Side-chain swaps in an antibody against ribosomal protein bS16

The target is the bacterial small ribosomal subunit protein bS16: MSVRIRLSRLGRKKSPVYRIVVADSRCPRDGRFLDIVGAYSPRDNDQVTFKTEKLESWLQKGAMPTDTVARLIRKAKP

The starting binder is an antibody Fv: VH: EVQLVQSGAEVKKPGASVKVSCKASGYTSDLSAMHWVRQAPGQGLEWIGGIIPYFGSTVYRRKFQGRVTMTADTSTSTVYMELSSLRSEDTAVYYCARIQAGSPSDVWGQGTLVTVSS VL: DVQVTQSPSSLSASVGDRVTITCRSSQSLQLSIGGNVLSWYLHKPGKAPQLLIYEASKRASGVPDRFSGSGSGTDFTLTISSLQPEDFATYYCMQAYSALYTFGQGTKVEIK

Structure prediction before any mutation:
Amino acid sequence: MSVRIRLSRLGRKKSPVYRIVVADSRCPRDGRFLDIVGAYSPRDNDQVTFKTEKLESWLQKGAMPTDTVARLIRKAKP
Amino acid sequence: EVQLVQSGAEVKKPGASVKVSCKASGYTSDLSAMHWVRQAPGQGLEWIGGIIPYFGSTVYRRKFQGRVTMTADTSTSTVYMELSSLRSEDTAVYYCARIQAGSPSDVWGQGTLVTVSS
Amino acid sequence: DVQVTQSPSSLSASVGDRVTITCRSSQSLQLSIGGNVLSWYLHKPGKAPQLLIYEASKRASGVPDRFSGSGSGTDFTLTISSLQPEDFATYYCMQAYSALYTFGQGTKVEIK
């Protein structure tokens, strides 16, 4: 199955902070991943950052962002 | 459904350049890489490179580095491939394609014949 | 660069024959926690390439079940269990494990 770029929860349930990760779509959402390409902090002014060179490399390899991650990419304008 | 429509056939002299367009009709993401593949007469399929339209970032096969330029116009959902310093061995059918590894389907353009002759 | 090599380069067969084509990669195409990133394509003159098999063994949409793929790591096989007249074509394996995609040199299948 395809390689996806998706959110992976980090930290506590009440104060979610996310890594933006590359993972095989067959892996559990918060399980193992291949790489980290960014971070998303919804409670900290909805801040998002990307490791732009890594992100682009994975997109060239055919990794597919989820709709949520695609929205974050466009917001961050990396 | 997504369709990729390419520009028409071209005839060029050695040393010239050619620019082939590939327009997506229907919905497609500008975060999906677009690829260019060619087949010269009597030869197999040869991958040339890919572009991510949103970023304009490209990866090229080393053989084409320095002679190929891929660009995108996201406002018109169009990608371009320009090949310079043309030689007779560049005579081929050029395809654009959206290839998503692990996907059960691809989308390919109809192909553009580029003929390089003196 | 990841290279893929097909065998044979051509073959002739009769309708109903079982046909086997192999593809060998210079390095493993298996993701660390996923499948093998190898595809098989059918190509006829004047038409765009057609995806047959993705992830080494999964049939693409609309592909007849006489087409099957197998293998992992570096060695892969495309099998046509009962060759039909419309299966006359050239077949290519392709790796997408790296951002530098690579096609095999192709296998031409001719029907008597």

Numbering is sequential along each chain. Binder residues carry a VH or VL label, and all others belong to the target. Nothing here was measured: structures and binding effects alike are computational predictions.

The site spans two target helices and nearby loops. VH Ile52 and VH Phe55 lie against Glu56 and Leu59, while VH Ala33 and VH Val59 meet Gln60. On the other helix, VH Leu31 rests on Ala70, Ile73 and Arg74, and VH Asp30 forms a salt bridge with Arg74. VL Ile33 touches Arg32 and Leu34.

Q: What does VH D30I + VL I33W do?

A: The pair is predicted to be damaging and is dropped. VH Ile30 cannot replace the salt bridge to Arg74, VL Trp33 keeps Leu34 but loses Arg32, and the binder shifts position. The lost charge pair is a plausible cause, though neither swap is tested alone.

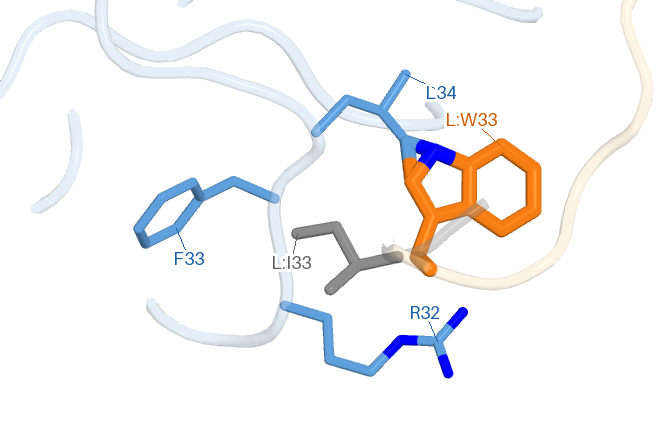
VL I33W near Arg32, Phe33 and Leu34, with the old binder overlaid on the new pose (old side chain gray, new orange, target blue). Throughout, dashed lines are the polar contacts of just the one model drawn; only those that persist from model to model count as bonds in the text.

Q: How does VH T58A, in CDR-H2, fare?

A: It is predicted to be advantageous and becomes the best design so far. Both threonine and alanine only graze Gln60, but the backbone of VH Gly50 gains a hydrogen bond to it. The smaller side chain may help indirectly, by letting the loop settle.

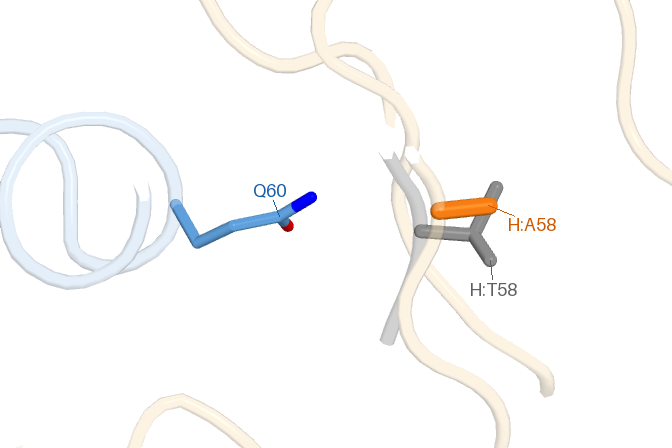
VH T58A beside Gln60.

Q: What about VH G102F + VL L31Y?

A: This mutant is predicted to stabilize the complex, and both swaps carry forward. In CDR-H3, VH Phe102 keeps glycine's backbone hydrogen bond with Ser2 and adds a ring against Val3, Lys61, Gly62 and Ala63. VL Tyr31 reaches Val3 as well as Leu34, and VL Glu55 gains a hydrogen bond to Ser2. Covering this patch probably outweighs the packing lost elsewhere, including at Pro65 and Arg32.

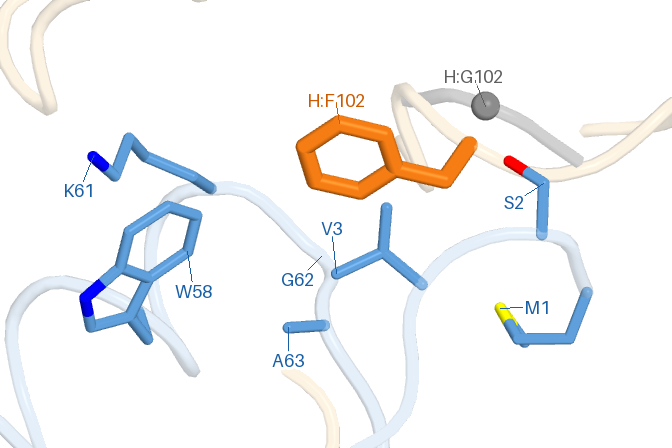
VH G102F among Ser2, Val3, Lys61, Gly62 and Ala63.

Q: Does removing a hydroxyl with VH Y54F matter?

A: The swap is predicted to be tolerated, without benefit, and is not kept. The ring stays on Ile73 and Arg74 and the residue picks up Lys77, while CDR-H3 loses packing on Met1 and Gly62. The hydroxyl appears dispensable.

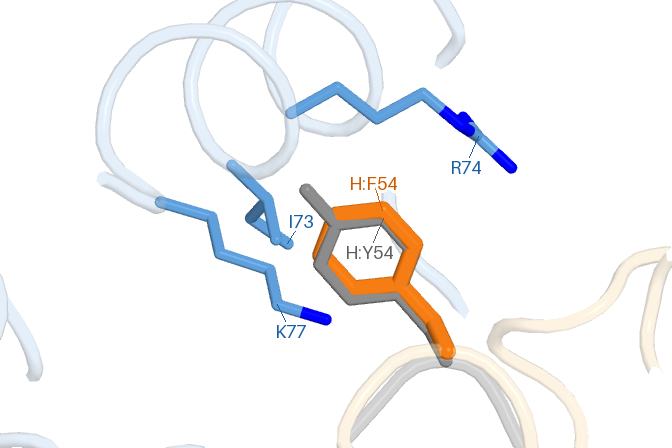
VH Y54F with Ile73, Arg74 and Lys77.

Q: What follows from VL I33N + VL G35R, in CDR-L1?

A: The predicted effect is neutral, so neither stays. Where the old residues hardly met the target, VL Asn33 hydrogen-bonds to Asp24 and touches Leu34, and VL Arg35 forms a salt bridge with Asp24. That arginine also sits near Arg26, whose repulsion may cancel the gain.

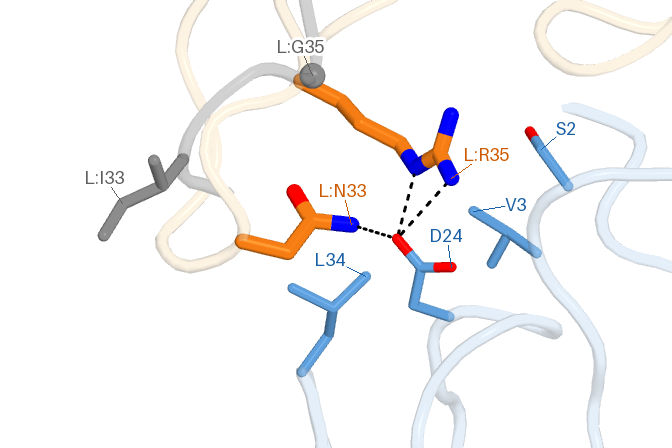
VL I33N + VL G35R near Asp24 and Leu34.

Q: How does VH Y54F + VH I99L + VL Y31L + VL I33N compare?

A: It is predicted to be tolerated, leaving the best design so far unchanged. VH Phe54 again reaches Lys77, and VL Asn33 again bonds to Asp24. However, VL Leu31 gives up Val3, and VH Leu99 loses a faint contact with Gly62. Gains and losses may balance.

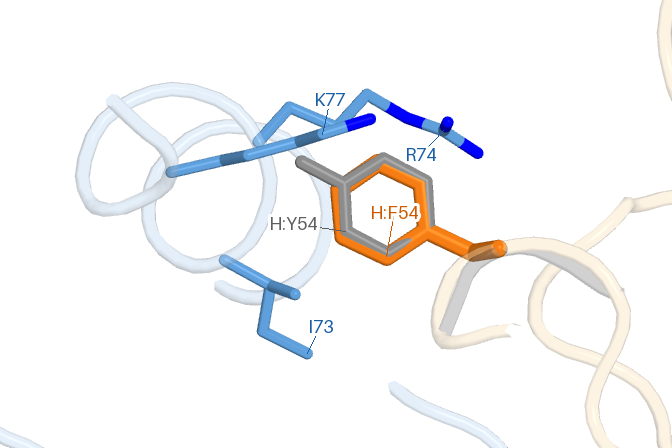
VH Y54F beside Ile73, Arg74 and Lys77.

Q: What happens with the larger ring of VH F55W?

A: It is predicted to destabilize the complex, so phenylalanine stays. Tryptophan keeps Leu55, Glu56 and Leu59 and adds Ile73, but VH Tyr54 loses Ile73, VH Phe102 loses Ala63 and VL Tyr31 loses Val3. The extra bulk seems to disturb the wider fit.

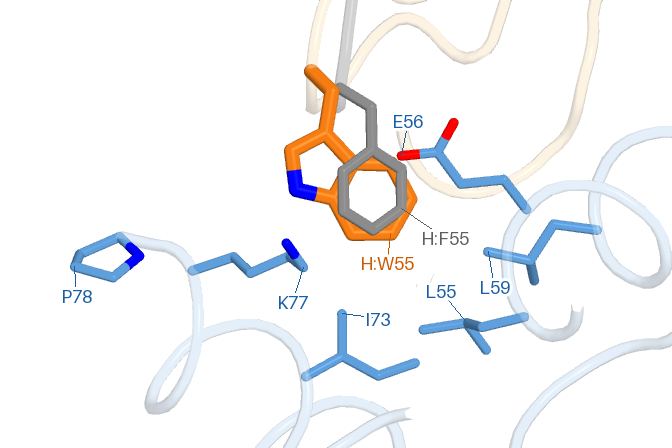
VH F55W with Leu55, Glu56, Leu59 and Ile73.

Q: And VH S32V + VH F102Y?

A: Predicted binding is about the same, and the mutant is set aside. VH Val32 touches Met64 as serine did. VH Tyr102 retains the Ser2 backbone bond, Val3 and Gly62, but leaves Lys61 and Ala63. Either aromatic ring appears workable here.

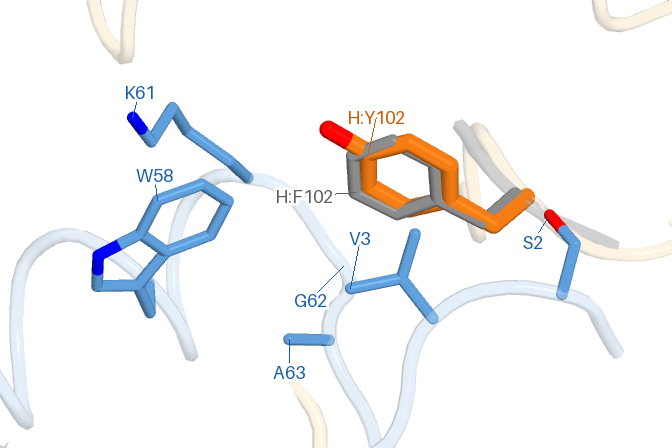
VH F102Y near Ser2, Val3, Lys61, Gly62 and Ala63.

Q: What does adding a charge with VH S57R do?

A: It is predicted to be tolerated but no better, so serine remains. The hydrogen bond to Glu56 becomes a salt bridge, and arginine also reaches the Pro78 backbone. Nearby VH Phe55 comes off Leu55 and Leu59, which may offset those polar gains.

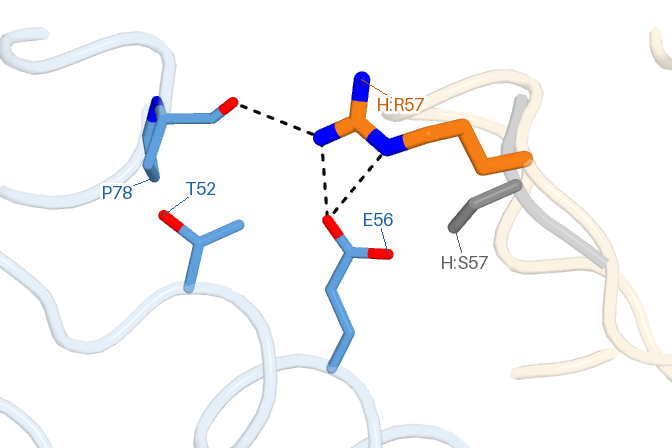
VH S57R with Thr52, Glu56 and Pro78.

Q: How about VH S57K + VH Q100I?

A: Together they are predicted to be damaging and are discarded. VH Lys57 pairs with Glu56, and VH Ile100 rests on Gly62, where glutamine brushed Met1, Gly62 and Met64. Meanwhile VH Ser32 loses Met64 and VH Ser103 loses Met1. Uncovering these methionines may cost more than the salt bridge returns.

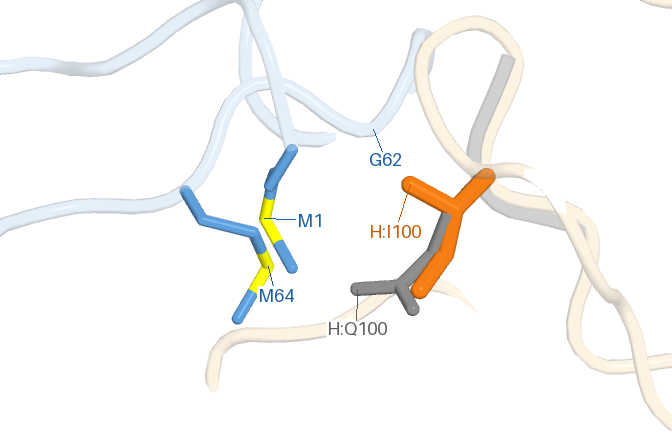
VH Q100I near Met1, Gly62 and Met64.

Q: Does VL S32D change things?

A: The swap is predicted to be neutral and is not adopted. Serine skimmed Asp24 and Leu34, whereas aspartate sits more firmly on Leu34. The VH aromatic residues lose some packing elsewhere.

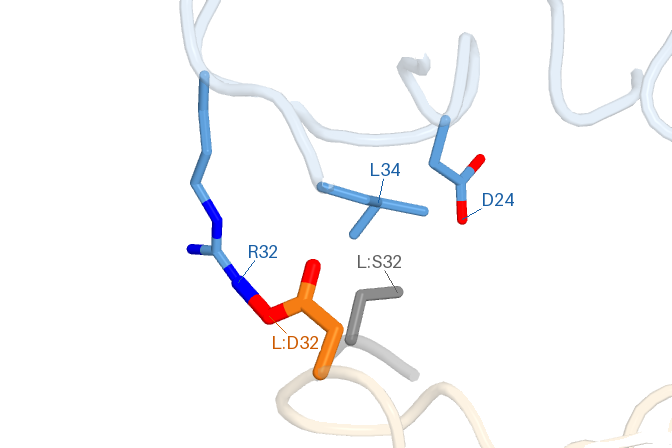
VL S32D beside Asp24, Arg32 and Leu34.

Q: What is the effect of VH Y54W?

A: Tryptophan is predicted to be tolerated, with no gain, so tyrosine stays. The ring holds Arg74 and trades Ile73 for Lys77. All the aromatics tried here fare alike, perhaps because any flat ring can lie along these long basic side chains.

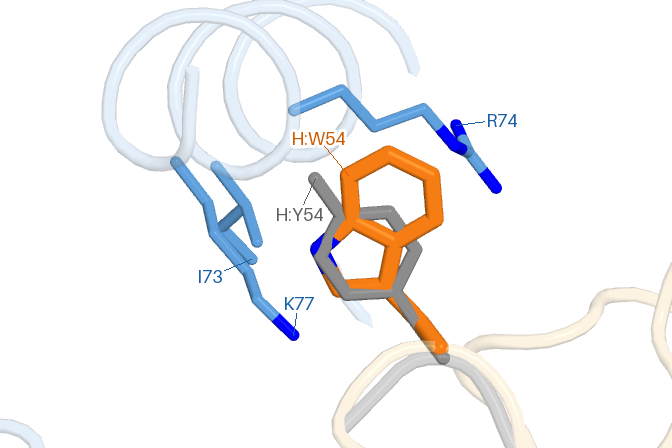
VH Y54W with Ile73, Arg74 and Lys77.

Q: What about VL S98D, in CDR-L3?

A: Predicted stability holds level, and the swap is left out. Despite its complementary charge, aspartate only grazes Lys61, as serine did. A new hydrogen bond from VL Tyr101 to the Lys61 backbone brings no evident benefit.

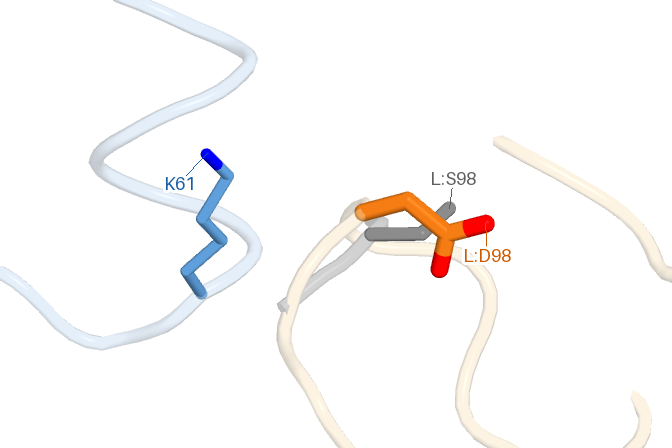
VL S98D near Lys61.

Q: How does VH F55K + VH F102D fare?

A: It is predicted to destabilize the complex severely and is rejected. VH Lys55 leaves Leu55, Glu56 and Leu59 for Lys77 and Pro78. VH Asp102 bonds to the Val3 backbone but loses the ring's packing and the Ser2 backbone bond. Charged groups are probably poor substitutes on these largely nonpolar patches, though each swap's share is unknown.

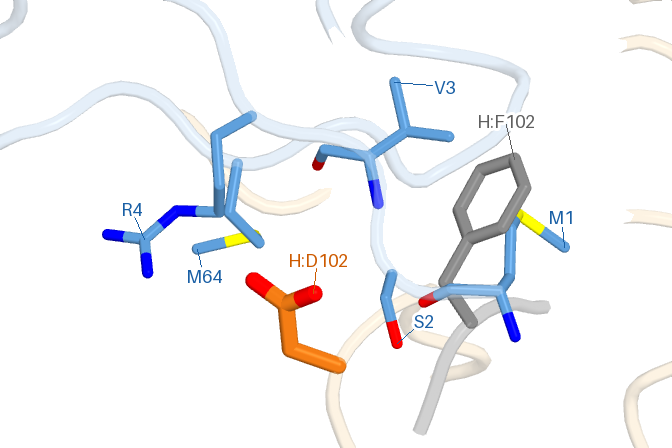
VH F102D near Met1, Ser2, Val3 and Arg4, with the old binder overlaid on the new pose.

Q: What comes of VH S32E + VH V59N + VH A101D + VL K58S?

A: This mutant is predicted to be strongly damaging and goes no further. VH Glu32 still touches Met64, but VH Asn59 loosens from Gln60, VH Asp101 merely brushes Lys61, and VL Ser58 loses a faint contact with Ser2. VH Phe102 also loses its backbone bond with Ser2, so a disturbed CDR-H3 may be part of the cause.

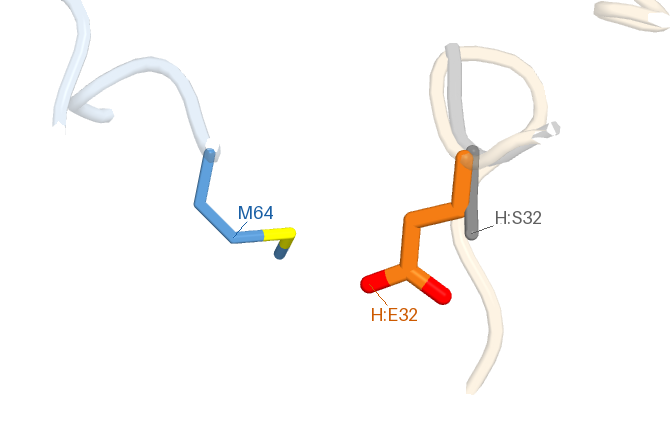
VH S32E beside Met64.

Q: And VH Q100Y + VH D106G + VL Y31L + VL Y101F?

A: The set is predicted to be advantageous and becomes the best design so far. VH Tyr100 lies against Gly62 and Met64, which glutamine only skimmed. VL Phe101 stays on Lys61 without tyrosine's bond to the Gln60 backbone, VL Leu31 keeps Leu34 but not Val3, and VH position 106 has no stable contact either way. VL Ile33 also gains Arg32 and Phe33. The new packing may explain the result, but no single swap can take the credit.

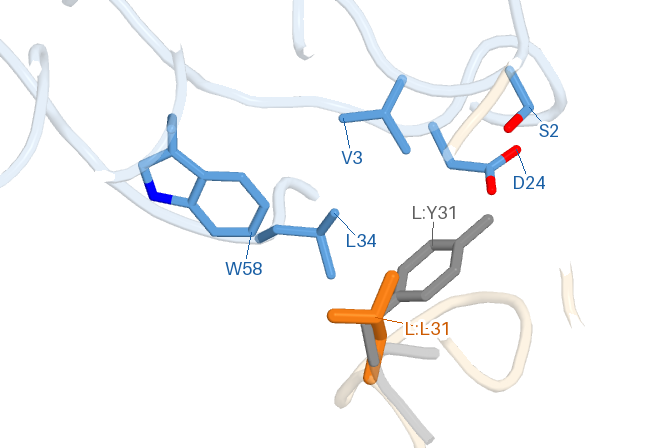
VL Y31L near Val3, Leu34 and Trp58.

Q: What does VL I33Y + VL Y97R do?

A: The pair is predicted to be tolerated, with no improvement, and is not kept. VL Tyr33 adds Cys27, Leu34 and a bond to the Asp24 backbone to isoleucine's contacts. VL Arg97 preserves a backbone hydrogen bond to Lys61 but brings a like charge close to it, possibly cancelling the gain.

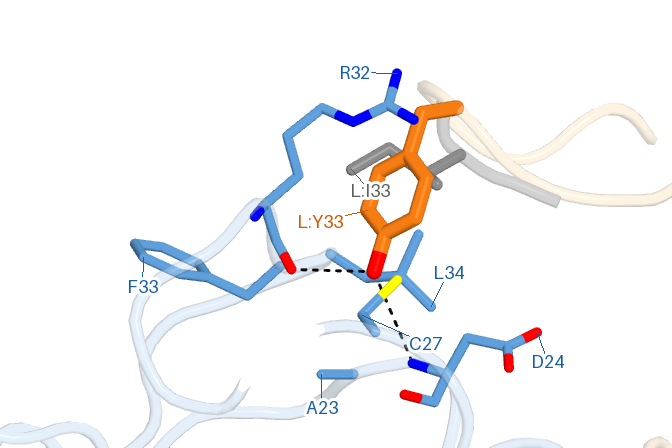
VL I33Y with Asp24, Cys27, Arg32, Phe33 and Leu34.

The best design overall carries VH T58A + VH Q100Y + VH G102F + VH D106G + VL Y101F, with VL position 31 back at leucine. It is predicted to bind far better than the start, and its interface is modelled with confidence.

Its sequence is: VH: EVQLVQSGAEVKKPGASVKVSCKASGYTSDLSAMHWVRQAPGQGLEWIGGIIPYFGSAVYRRKFQGRVTMTADTSTSTVYMELSSLRSEDTAVYYCARIYAFSPSGVWGQGTLVTVSS VL: DVQVTQSPSSLSASVGDRVTITCRSSQSLQLSIGGNVLSWYLHKPGKAPQLLIYEASKRASGVPDRFSGSGSGTDFTLTISSLQPEDFATYYCMQAYSALFTFGQGTKVEIK

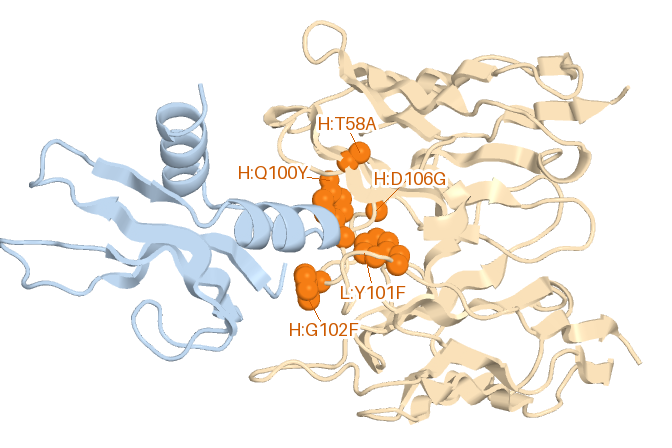
The final complex, with the target pale blue, the binder pale orange and side chains that differ from the start as orange spheres.

On the target's helices, the predictions favor hydrophobic side chains: VH Leu31 and VH Ile52, phenylalanine over tryptophan at VH 55, and an aromatic ring at VH 54. The favored design also keeps VH Asp30 paired with Arg74, VH Val59 on Gln60 and a small alanine at VH 58. In CDR-H3, it has aromatic rings at VH 100 and VH 102, covering Val3 and the stretch from Lys61 to Met64 while the backbone bonds to Ser2. VL Leu31, VL Ile33 and VL Phe101 add nonpolar contacts alongside.

The predictions argue against replacing VH Phe55 and VH Phe102 together with charged residues, and against combinations that break the Ser2 backbone bond or the Arg74 salt bridge. Mutants with new salt bridges to Asp24 or Glu56 show no predicted gain, so preserving well-fitted packing looks more useful here than adding charge.